# Substitutions in a nanobody against a Pseudoalteromonas antitoxin-family protein

The target is a Pseudoalteromonas protein annotated as containing an antitoxin Xre/MbcA/ParS-like toxin-binding domain, and the sequence here may be just one domain of it. The binder is a 112-residue nanobody (VHH).

Target sequence: MSNSTFQLDFLYIVTNGKLSKYSSPLEEINYVEKGVNTEVLEAISKLLKWELGLVANIIGVKKSSLLRKSTKLLNKKVSENAIEITKLSEFGLNYFGNIDNWNHWLNTPNLNFEGQPPLRVIDKIRGRELIRGVIHRLKYGYTA

Starting nanobody: EVQLVESGGGLVQAGGSLRLSCVASGIISSNYFMAWYRQPPGNERDWVATIYGDTTFYADSVKGRFTVSRDNAKNTLYLQMNSLEPEDTATYYCWDHNRKIWGQGTLVTVSS

Predicted structure:
């Protein structure tokens, strides 16, 4: 009975229905090519309980650009990062149970990250890959 | 097994208001993602609103007219619906993301 239309969907929420976790890769690519609306970043900030400045830093946009408040489409690189942070955070939520636990884990020094908090690397593609890999191993009970 | 029971639906004229309730038979933590969905006649369920803690999100079609809230002491989720339109006619469902359960739904009919 569970299917995509009946579950919490971070992409759907932050993009106001333009994307979902069931969007095809080509649909995501097309959306990114057109550009993410700056309002999406505000939605990410609310959803993850991150200050807007932190969101901007992680996604690669200057905070001052967001404060001018205009309907503006972000460039492709920033747009892709916004989508990927949203997807990663839903992945983290599903394992850690709630946003507070996800944020706590992100901010806690971790041996899998050479003693640094996972948040330190979340702005990089390879860092996000490492985060997914660590969570995947925790989820399935894998240990080295 | 925890159950969700929606109530407060009914027939109302356009421009009117209704308040829906969703009562859970178990504890709803402030850290739970709770949501309202609606299913118009002959259509799929559509997302309406989500709440966790004090944070709320709304579909564009209901922003400014609908307000989601909850009373954790009563294990109850609410949806205040104002300025109702005929397009709001649907069966409204409560969703508990943490438990992955739906309520049975409550019918709202908005006459033109």
């Amino acid at each position: 009975m569970s299917n995509s239309t009946f579950q919490l969907d971070f992409l759907y929420i932050v993009t106001n229905g333009k994307l979902s976790k069931y969007s095809s890769p080509l649909e995501e690519i097309n959306y990114v090519e057109k550009g993410v609306n700056t309002e999406v970043l505000e939605a990410i900030s609310k959803l993850l309980k991150w200050e807007l400045g932190l969101v901007a830093n992680i996604i690669g946009v200057k905070k001052s650009s967001l404060l001018r408040k205009s309907t503006k489409l972000l460039n492709k690189k920033v747009s892709e990062n916004a989508i990927e942070i949203t997807k990663l955070s839903e992945f983290g939520l599903n394992y850690f149970g709630n946003i507070d636990n996800w944020n706590h884990w992100l901010n806690t020094p971790n041996l899998n990250f050479e003693g640094q908090p996972p948040l330190r690397v979340i702005d990089k593609i390879r860092g996000r890959e490492l985060i997914r890999g660590v969570i995947h191993r925790l989820k399935y009970g894998y240990t080295a | 097994e925890v159950q969700l029971v929606e109530s407060g639906g009914g027939l109302v004229q356009a421009g009117g208001s209704l308040r829906l309730s969703c009562v859970a038979s178990g504890i709803i933590s402030s850290n739970y993602f709770m949501a309202w969905y609606r299913q118009p006649p002959g259509n799929e369920r559509d997302w309406v609103a989500t709440i966790y803690g004090d944070t709320t999100f709304y579909a564009d079609s209901v922003k400014g007219r609908f307000t989601v809230s909850r009373d954790n002491a009563k294990n109850t989720l609410y949806l205040q619906m104002n300025s109702l339109e005929p397009e709001d006619t649907a069966t409204y469902y409560c969703w508990d993301h943490n438990r992955k359960i739906w309520g049975q739904g409550t019918l709202v009919t908005v006459s033109s």

The target site includes helical residues F10, Y12, I13, A43, K46, L47, L93, N94, I99 and D100, along with loop residues F6, Q7, L8, N16, K18, K49, G97 and N98. Numbering runs sequentially along each chain, with no antibody scheme applied.

Nothing here is measured in a lab: the structures are predicted, and every effect is judged from the computed interface. Each step modifies the best design so far, called the current lead, and is compared with it.

## Step 1: T55E and H97N

The substitutions are T55E in CDR2 and H97N in CDR3. Neither old residue has contacts to describe, because the starting nanobody has no reliable placement on the target.

Together they are expected to help, and both enter the current lead. E55 rests against target K46, while N97 packs on target L8 and hydrogen bonds to its backbone. A small amide is well suited to pairing with an exposed peptide group, which may help anchor CDR3, though this step cannot divide the credit.

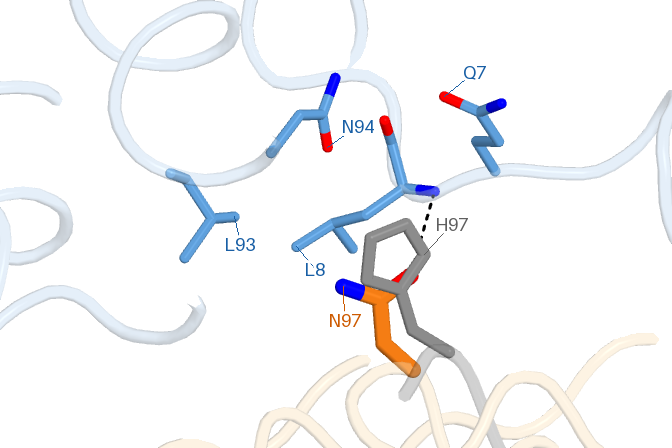
H97N near target Q7, L8, L93 and N94, with the old side chain in gray, the new one in orange and target residues in blue. Here and below, any dashes link polar atoms that lie close in one sampled model; only those that persist from model to model count as bonds in the text.

## Step 2: N98D

Binder N98, in CDR3, hydrogen bonds to the backbone of target G97. N98D keeps roughly the same shape but adds a negative charge.

This is expected to hurt, so asparagine stays. The variant has no dependable docking position. Aspartate cannot donate a hydrogen bond as the amide can, which may matter in this background.

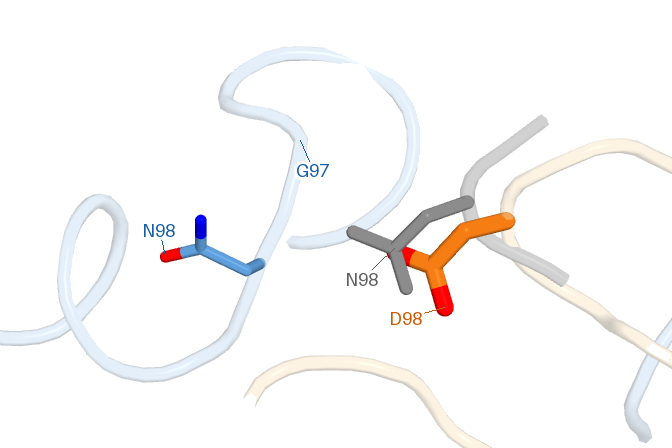
Binder N98D beside target G97 and N98.

## Step 3: N97H and N98V

N97H restores the starting histidine in place of the residue bonded to target L8. Next door, N98V replaces the binder's link to target G97 with a branched hydrocarbon.

The pair is expected to hurt badly and is dropped. Again the model cannot place the nanobody with confidence. Losing both backbone-binding amides is a plausible cause, but their shares cannot be separated.

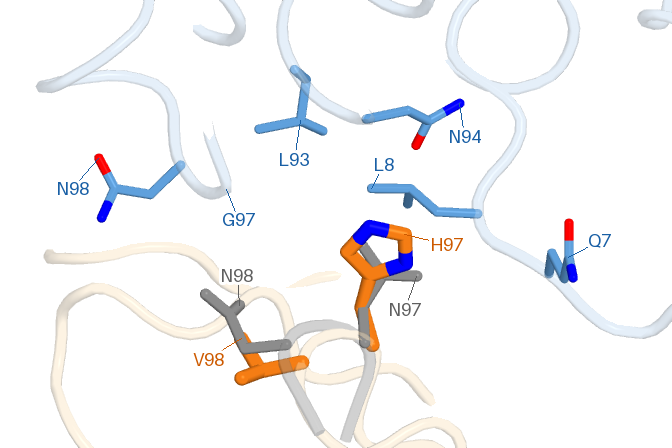
N97H and N98V with target Q7, L8, L93, N94, G97 and N98.

## Step 4: F33M

Binder F33, in CDR1, sits against a hydrophobic patch formed by target L8, F10, L47, L93 and I99. F33M trades its rigid ring for a flexible nonpolar chain.

The substitution is expected to help and joins the current lead. M33 touches only L8, F10 and L47 of that patch. Elsewhere, binder Y37 gains packing on target F6 and L8, binder D46 hydrogen bonds to target Y12, and binder R45 leaves target F6. Methionine may adapt to the patch in a way that lets the neighboring framework settle better.

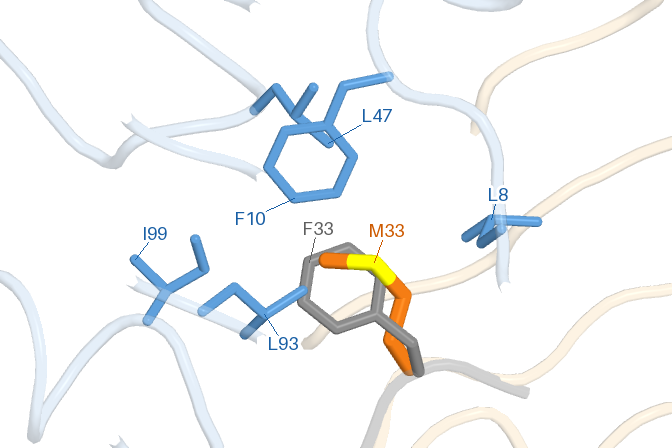
F33M among target L8, F10, L47, L93 and I99.

## Step 5: Y52H

In CDR2, Y52 packs against target K49 and I99. Y52H puts a smaller, polar ring there.

Histidine is expected to help, so it is carried forward. It keeps both contacts and adds a hydrogen bond to the backbone of target L47. Binder M33 now reaches target I99, while the bond from binder D46 to target Y12 disappears. The likely advantage is a ring that can pack and also satisfy a backbone group near the end of a helix.

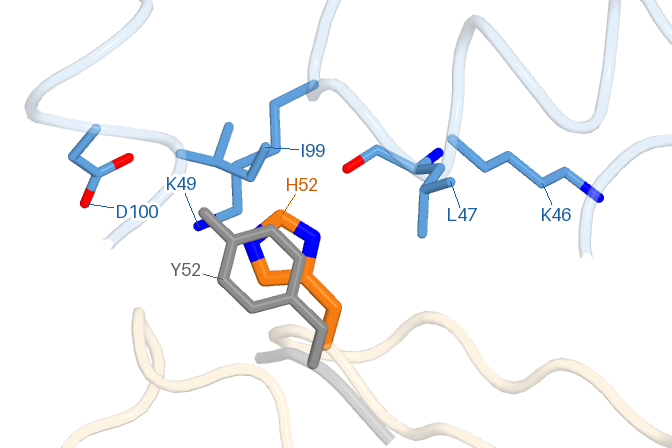
Y52H alongside target K46, L47, K49, I99 and D100.

## Step 6: E55G

Binder E55 leans on target K46, and E55G removes that CDR2 side chain entirely.

This too is expected to help, and G55 becomes part of the current lead. It only grazes K46. Binder K63 gains a hydrogen bond to target N16, and binder K100 loses one to target N94. Glutamate beside lysine looks attractive, but their contact was packing rather than a salt bridge. Glycine may let the loop turn more comfortably, although the contacts do not establish this.

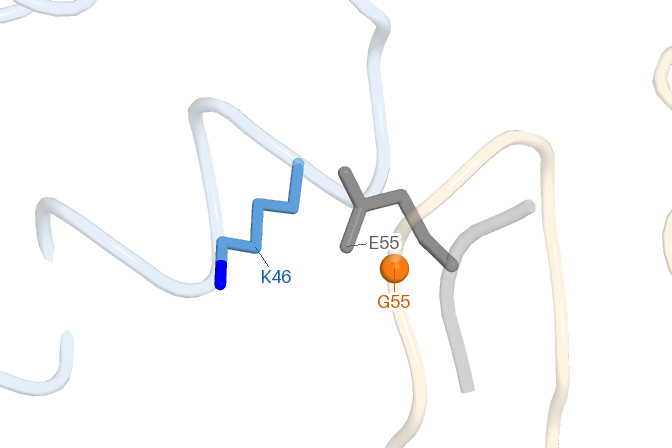
E55G next to target K46.

## Step 7: Y58F and K100P

Y58F removes the hydroxyl from a CDR2 residue that just brushes target N16. K100P replaces a CDR3 lysine that hydrogen bonds to target Q7.

The combination is expected to hurt severely, leaving the current lead unchanged. No trustworthy complex emerges. Proline both removes the lysine's bonding group and constrains the backbone, so it is a reasonable suspect, but Y58F cannot be cleared.

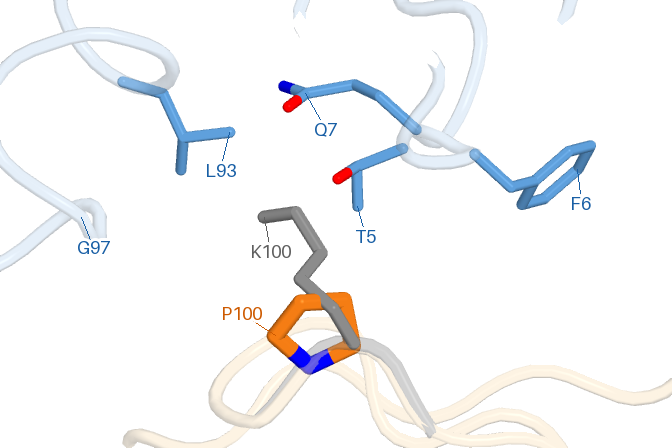
K100P, with the variant laid onto the earlier design's pose, near target T5, F6, Q7, L93 and G97.

## Step 8: H52R

Binder H52 bonds to the backbone of target L47 and packs on target K49 and I99. H52R makes this side chain longer and positively charged.

On its own, arginine is expected to hurt, and histidine is retained. R52 hydrogen bonds to the backbones of both K46 and L47 and still packs on K49, but loses I99. Binder M33 picks up target L93. The extra bond may not repay the lost packing, or the cost of putting a positive charge near target lysines.

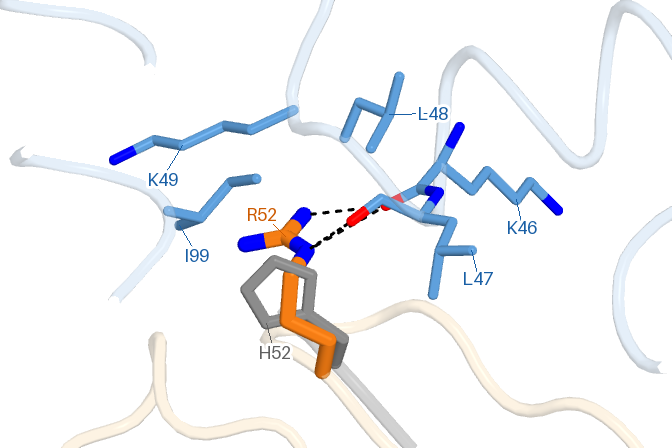
H52R with target K46, L47, L48, K49 and I99.

## Step 9: S30E

S30E adds a negative charge in CDR1, where the serine makes no consistent contact with the target.

It is expected to make little difference and is not adopted. E30 also stays out of steady contact, so the new charge probably has no partner within useful reach.

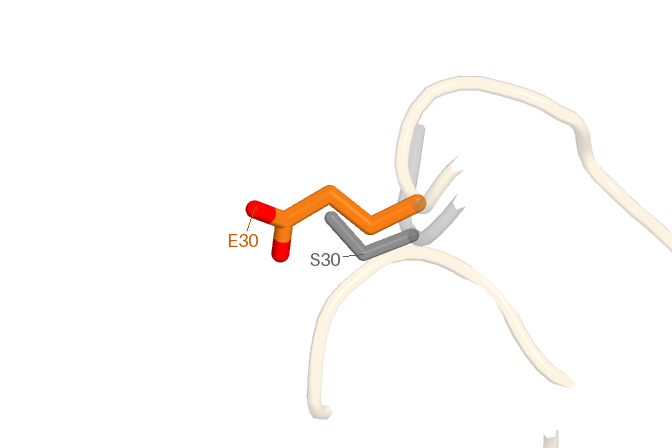
S30E, with no target residue close enough to be drawn.

## Step 10: N97T

N97T swaps one small polar CDR3 residue for another, at the position that packs on target L8 and bonds to its backbone.

Threonine is expected to hurt a great deal, so N97 remains. The prediction no longer settles on a credible binding mode. This single substitution isolates the position and suggests that polarity is not enough: a shorter, branched side chain probably cannot reproduce the amide's reach and bonding geometry.

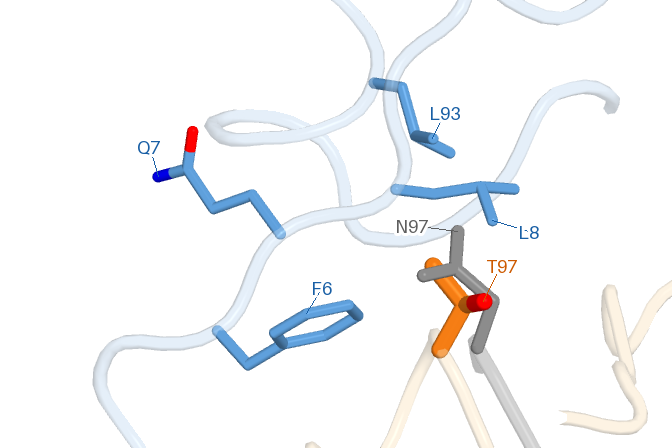
N97T near target F6, Q7, L8 and L93.

## Step 11: Y32N, H52R and N98D

Y32N alters a CDR1 residue with no stable target contact. H52R again replaces the histidine touching target L47, K49 and I99. N98D changes a binder residue that by now only skims target G97 and N98.

As a set, these are expected to help, and all three enter the current lead. N32 still has no lasting contact. R52 bonds to the backbones of target K46 and L47 and packs on K49, while binder D98 packs on target N98. Binder M33 gains target L93, and a salt bridge between binder D60 and target K18 is lost.

H52R and N98D were each unfavorable alone, and the contacts do not explain the reversal. Y32N might reshape CDR1, or the earlier bond to target G97 might have become dispensable. Since Y32N is never tested alone, the gain belongs to the combination.

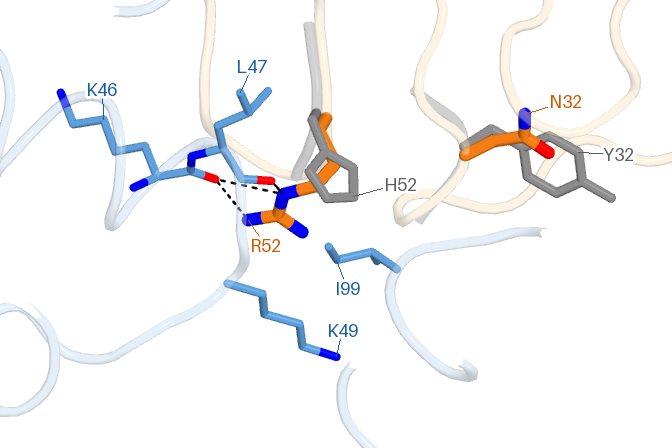
H52R and Y32N, with target K46, L47, K49 and I99.

## Step 12: R52W and K100F

Both substitutions turn basic residues into aromatics. R52W replaces the arginine engaging target K46, L47 and K49, and K100F replaces a lysine lightly touching target F6, Q7 and N94.

This pair is expected to hurt substantially and is discarded. The nanobody docks differently, with W52 on target L54, I58, L119, R120 and D123, and F100 on target G115 and Q116. The rings may fit the original site poorly or favor a competing surface, and either could be responsible.

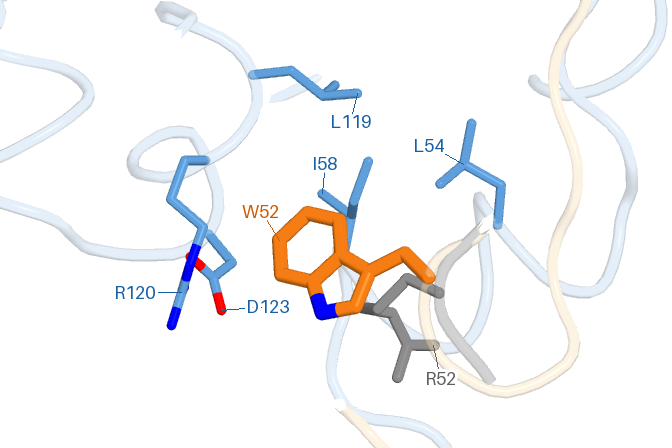
R52W, with the old binder laid onto the new pose, near target L54, I58, L119, R120 and D123.

## Step 13: M33F

Binder M33 now contacts target L8, F10, L47, L93 and I99. M33F brings back the starting phenylalanine.

The reversion is expected to hurt, so methionine stays. F33 touches the same residues, and binder D60 even regains its salt bridge with target K18. The contacts therefore offer no explanation, but the result agrees with step 4 and suggests that a flexible chain fits this patch better than a ring.

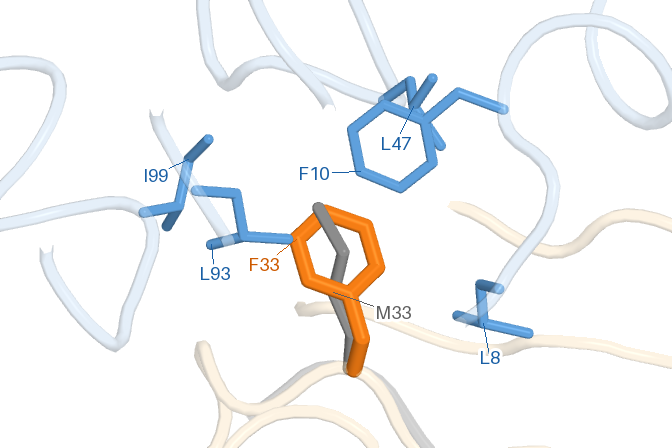
M33F against target L8, F10, L47, L93 and I99.

## Step 14: G55L and W95F

G55L adds bulk where CDR2 barely meets target K46. W95F shrinks a CDR3 ring that lies on target F6, Q7 and L8.

Together they are expected to hurt sharply, and neither is kept. The variant cannot be confidently positioned. Leucine could strain the CDR2 turn, and phenylalanine could cover the target's N-terminal segment less well, but this step does not distinguish the two.

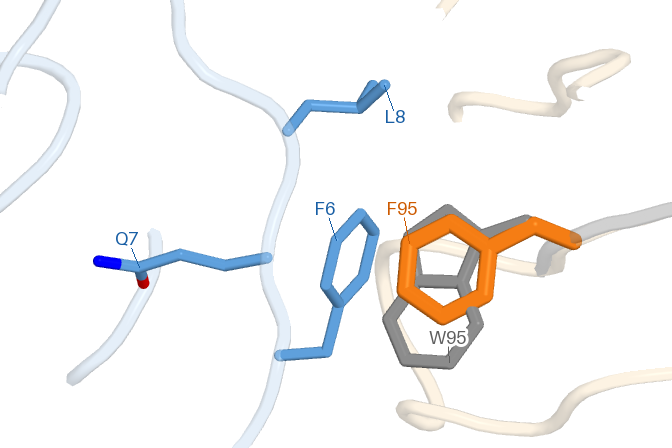
W95F, with the variant laid onto the earlier design's pose, beside target F6, Q7 and L8.

## Step 15: R52L and F57L

R52L removes the side chain that bonds to the backbones of target K46 and L47 and packs on K49. F57L, also in CDR2, replaces a ring contacting target I13, A43, K46 and L47.

The net effect is expected to be about neutral, and the current lead stands. L52 packs on target K49 and I99, and L57 keeps the phenylalanine's partners. New hydrogen bonds join binder N31 to target K49, binder D46 to target Y12, and the binder T56 backbone to target K46. Meanwhile binder M33, T50 and K63 lose target L93, I13 and N16, respectively. These gains and losses may simply cancel.

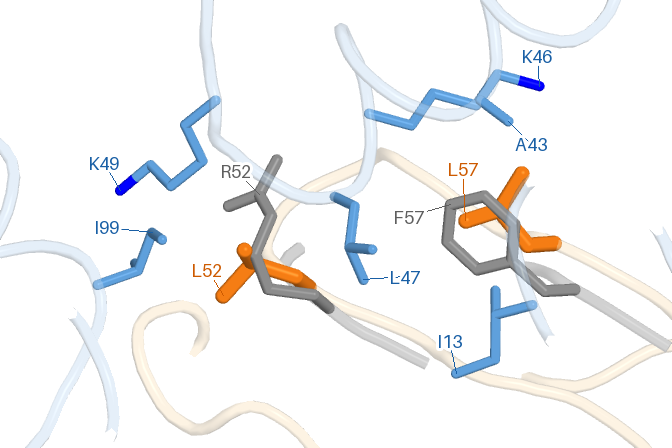
F57L and R52L with target I13, A43, K46, L47, K49 and I99.

## The resulting design

The best design is the one from step 11, which differs from the start by Y32N, F33M, Y52R, T55G, H97N and N98D. Its predicted interface is confident and far better than the starting one.

Final nanobody: EVQLVESGGGLVQAGGSLRLSCVASGIISSNNMMAWYRQPPGNERDWVATIRGDGTFYADSVKGRFTVSRDNAKNTLYLQMNSLEPEDTATYYCWDNDRKIWGQGTLVTVSS

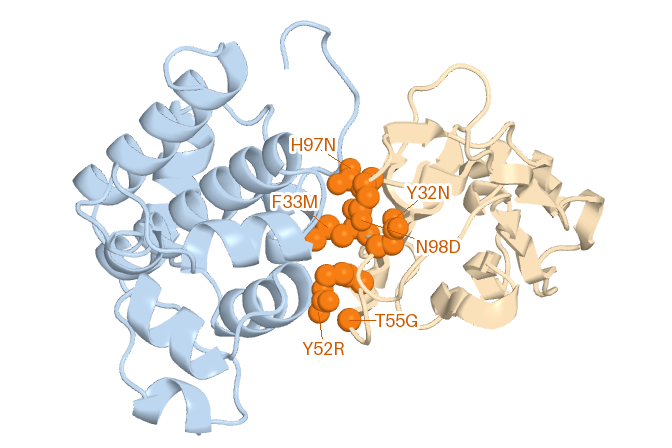
The whole final complex, with the target in pale blue, the binder in pale orange and side chains that differ from the start as orange spheres.

## What this target wants from a binder

The predictions favor a hydrophobic center with precisely placed polar groups around it. At binder position 33, flexible methionine beats phenylalanine against target L8, F10, L47, L93 and I99. At position 97, asparagine is favored for bonding to the target L8 backbone. Binder aromatics Y37, W95 and W102 cover the target's F6 to L8 segment, while W47, T50 and F57 gather around target I13. Binder N31 and K63 add hydrogen bonds to target D100 and N16.

In CDR2, the models prefer glycine to glutamate at 55. Position 52 depends on context: histidine wins the single comparisons, while arginine is part of a gain only alongside N32 and D98. Leucines at 52 and 57 are tolerated together.

The predictions argue against threonine at 97 and against the pairs N97H with N98V, Y58F with K100P, R52W with K100F, and G55L with W95F. Added charge at position 30 brings no predicted benefit, and an extra hydrogen bond or salt bridge does not by itself make a better modelled interface.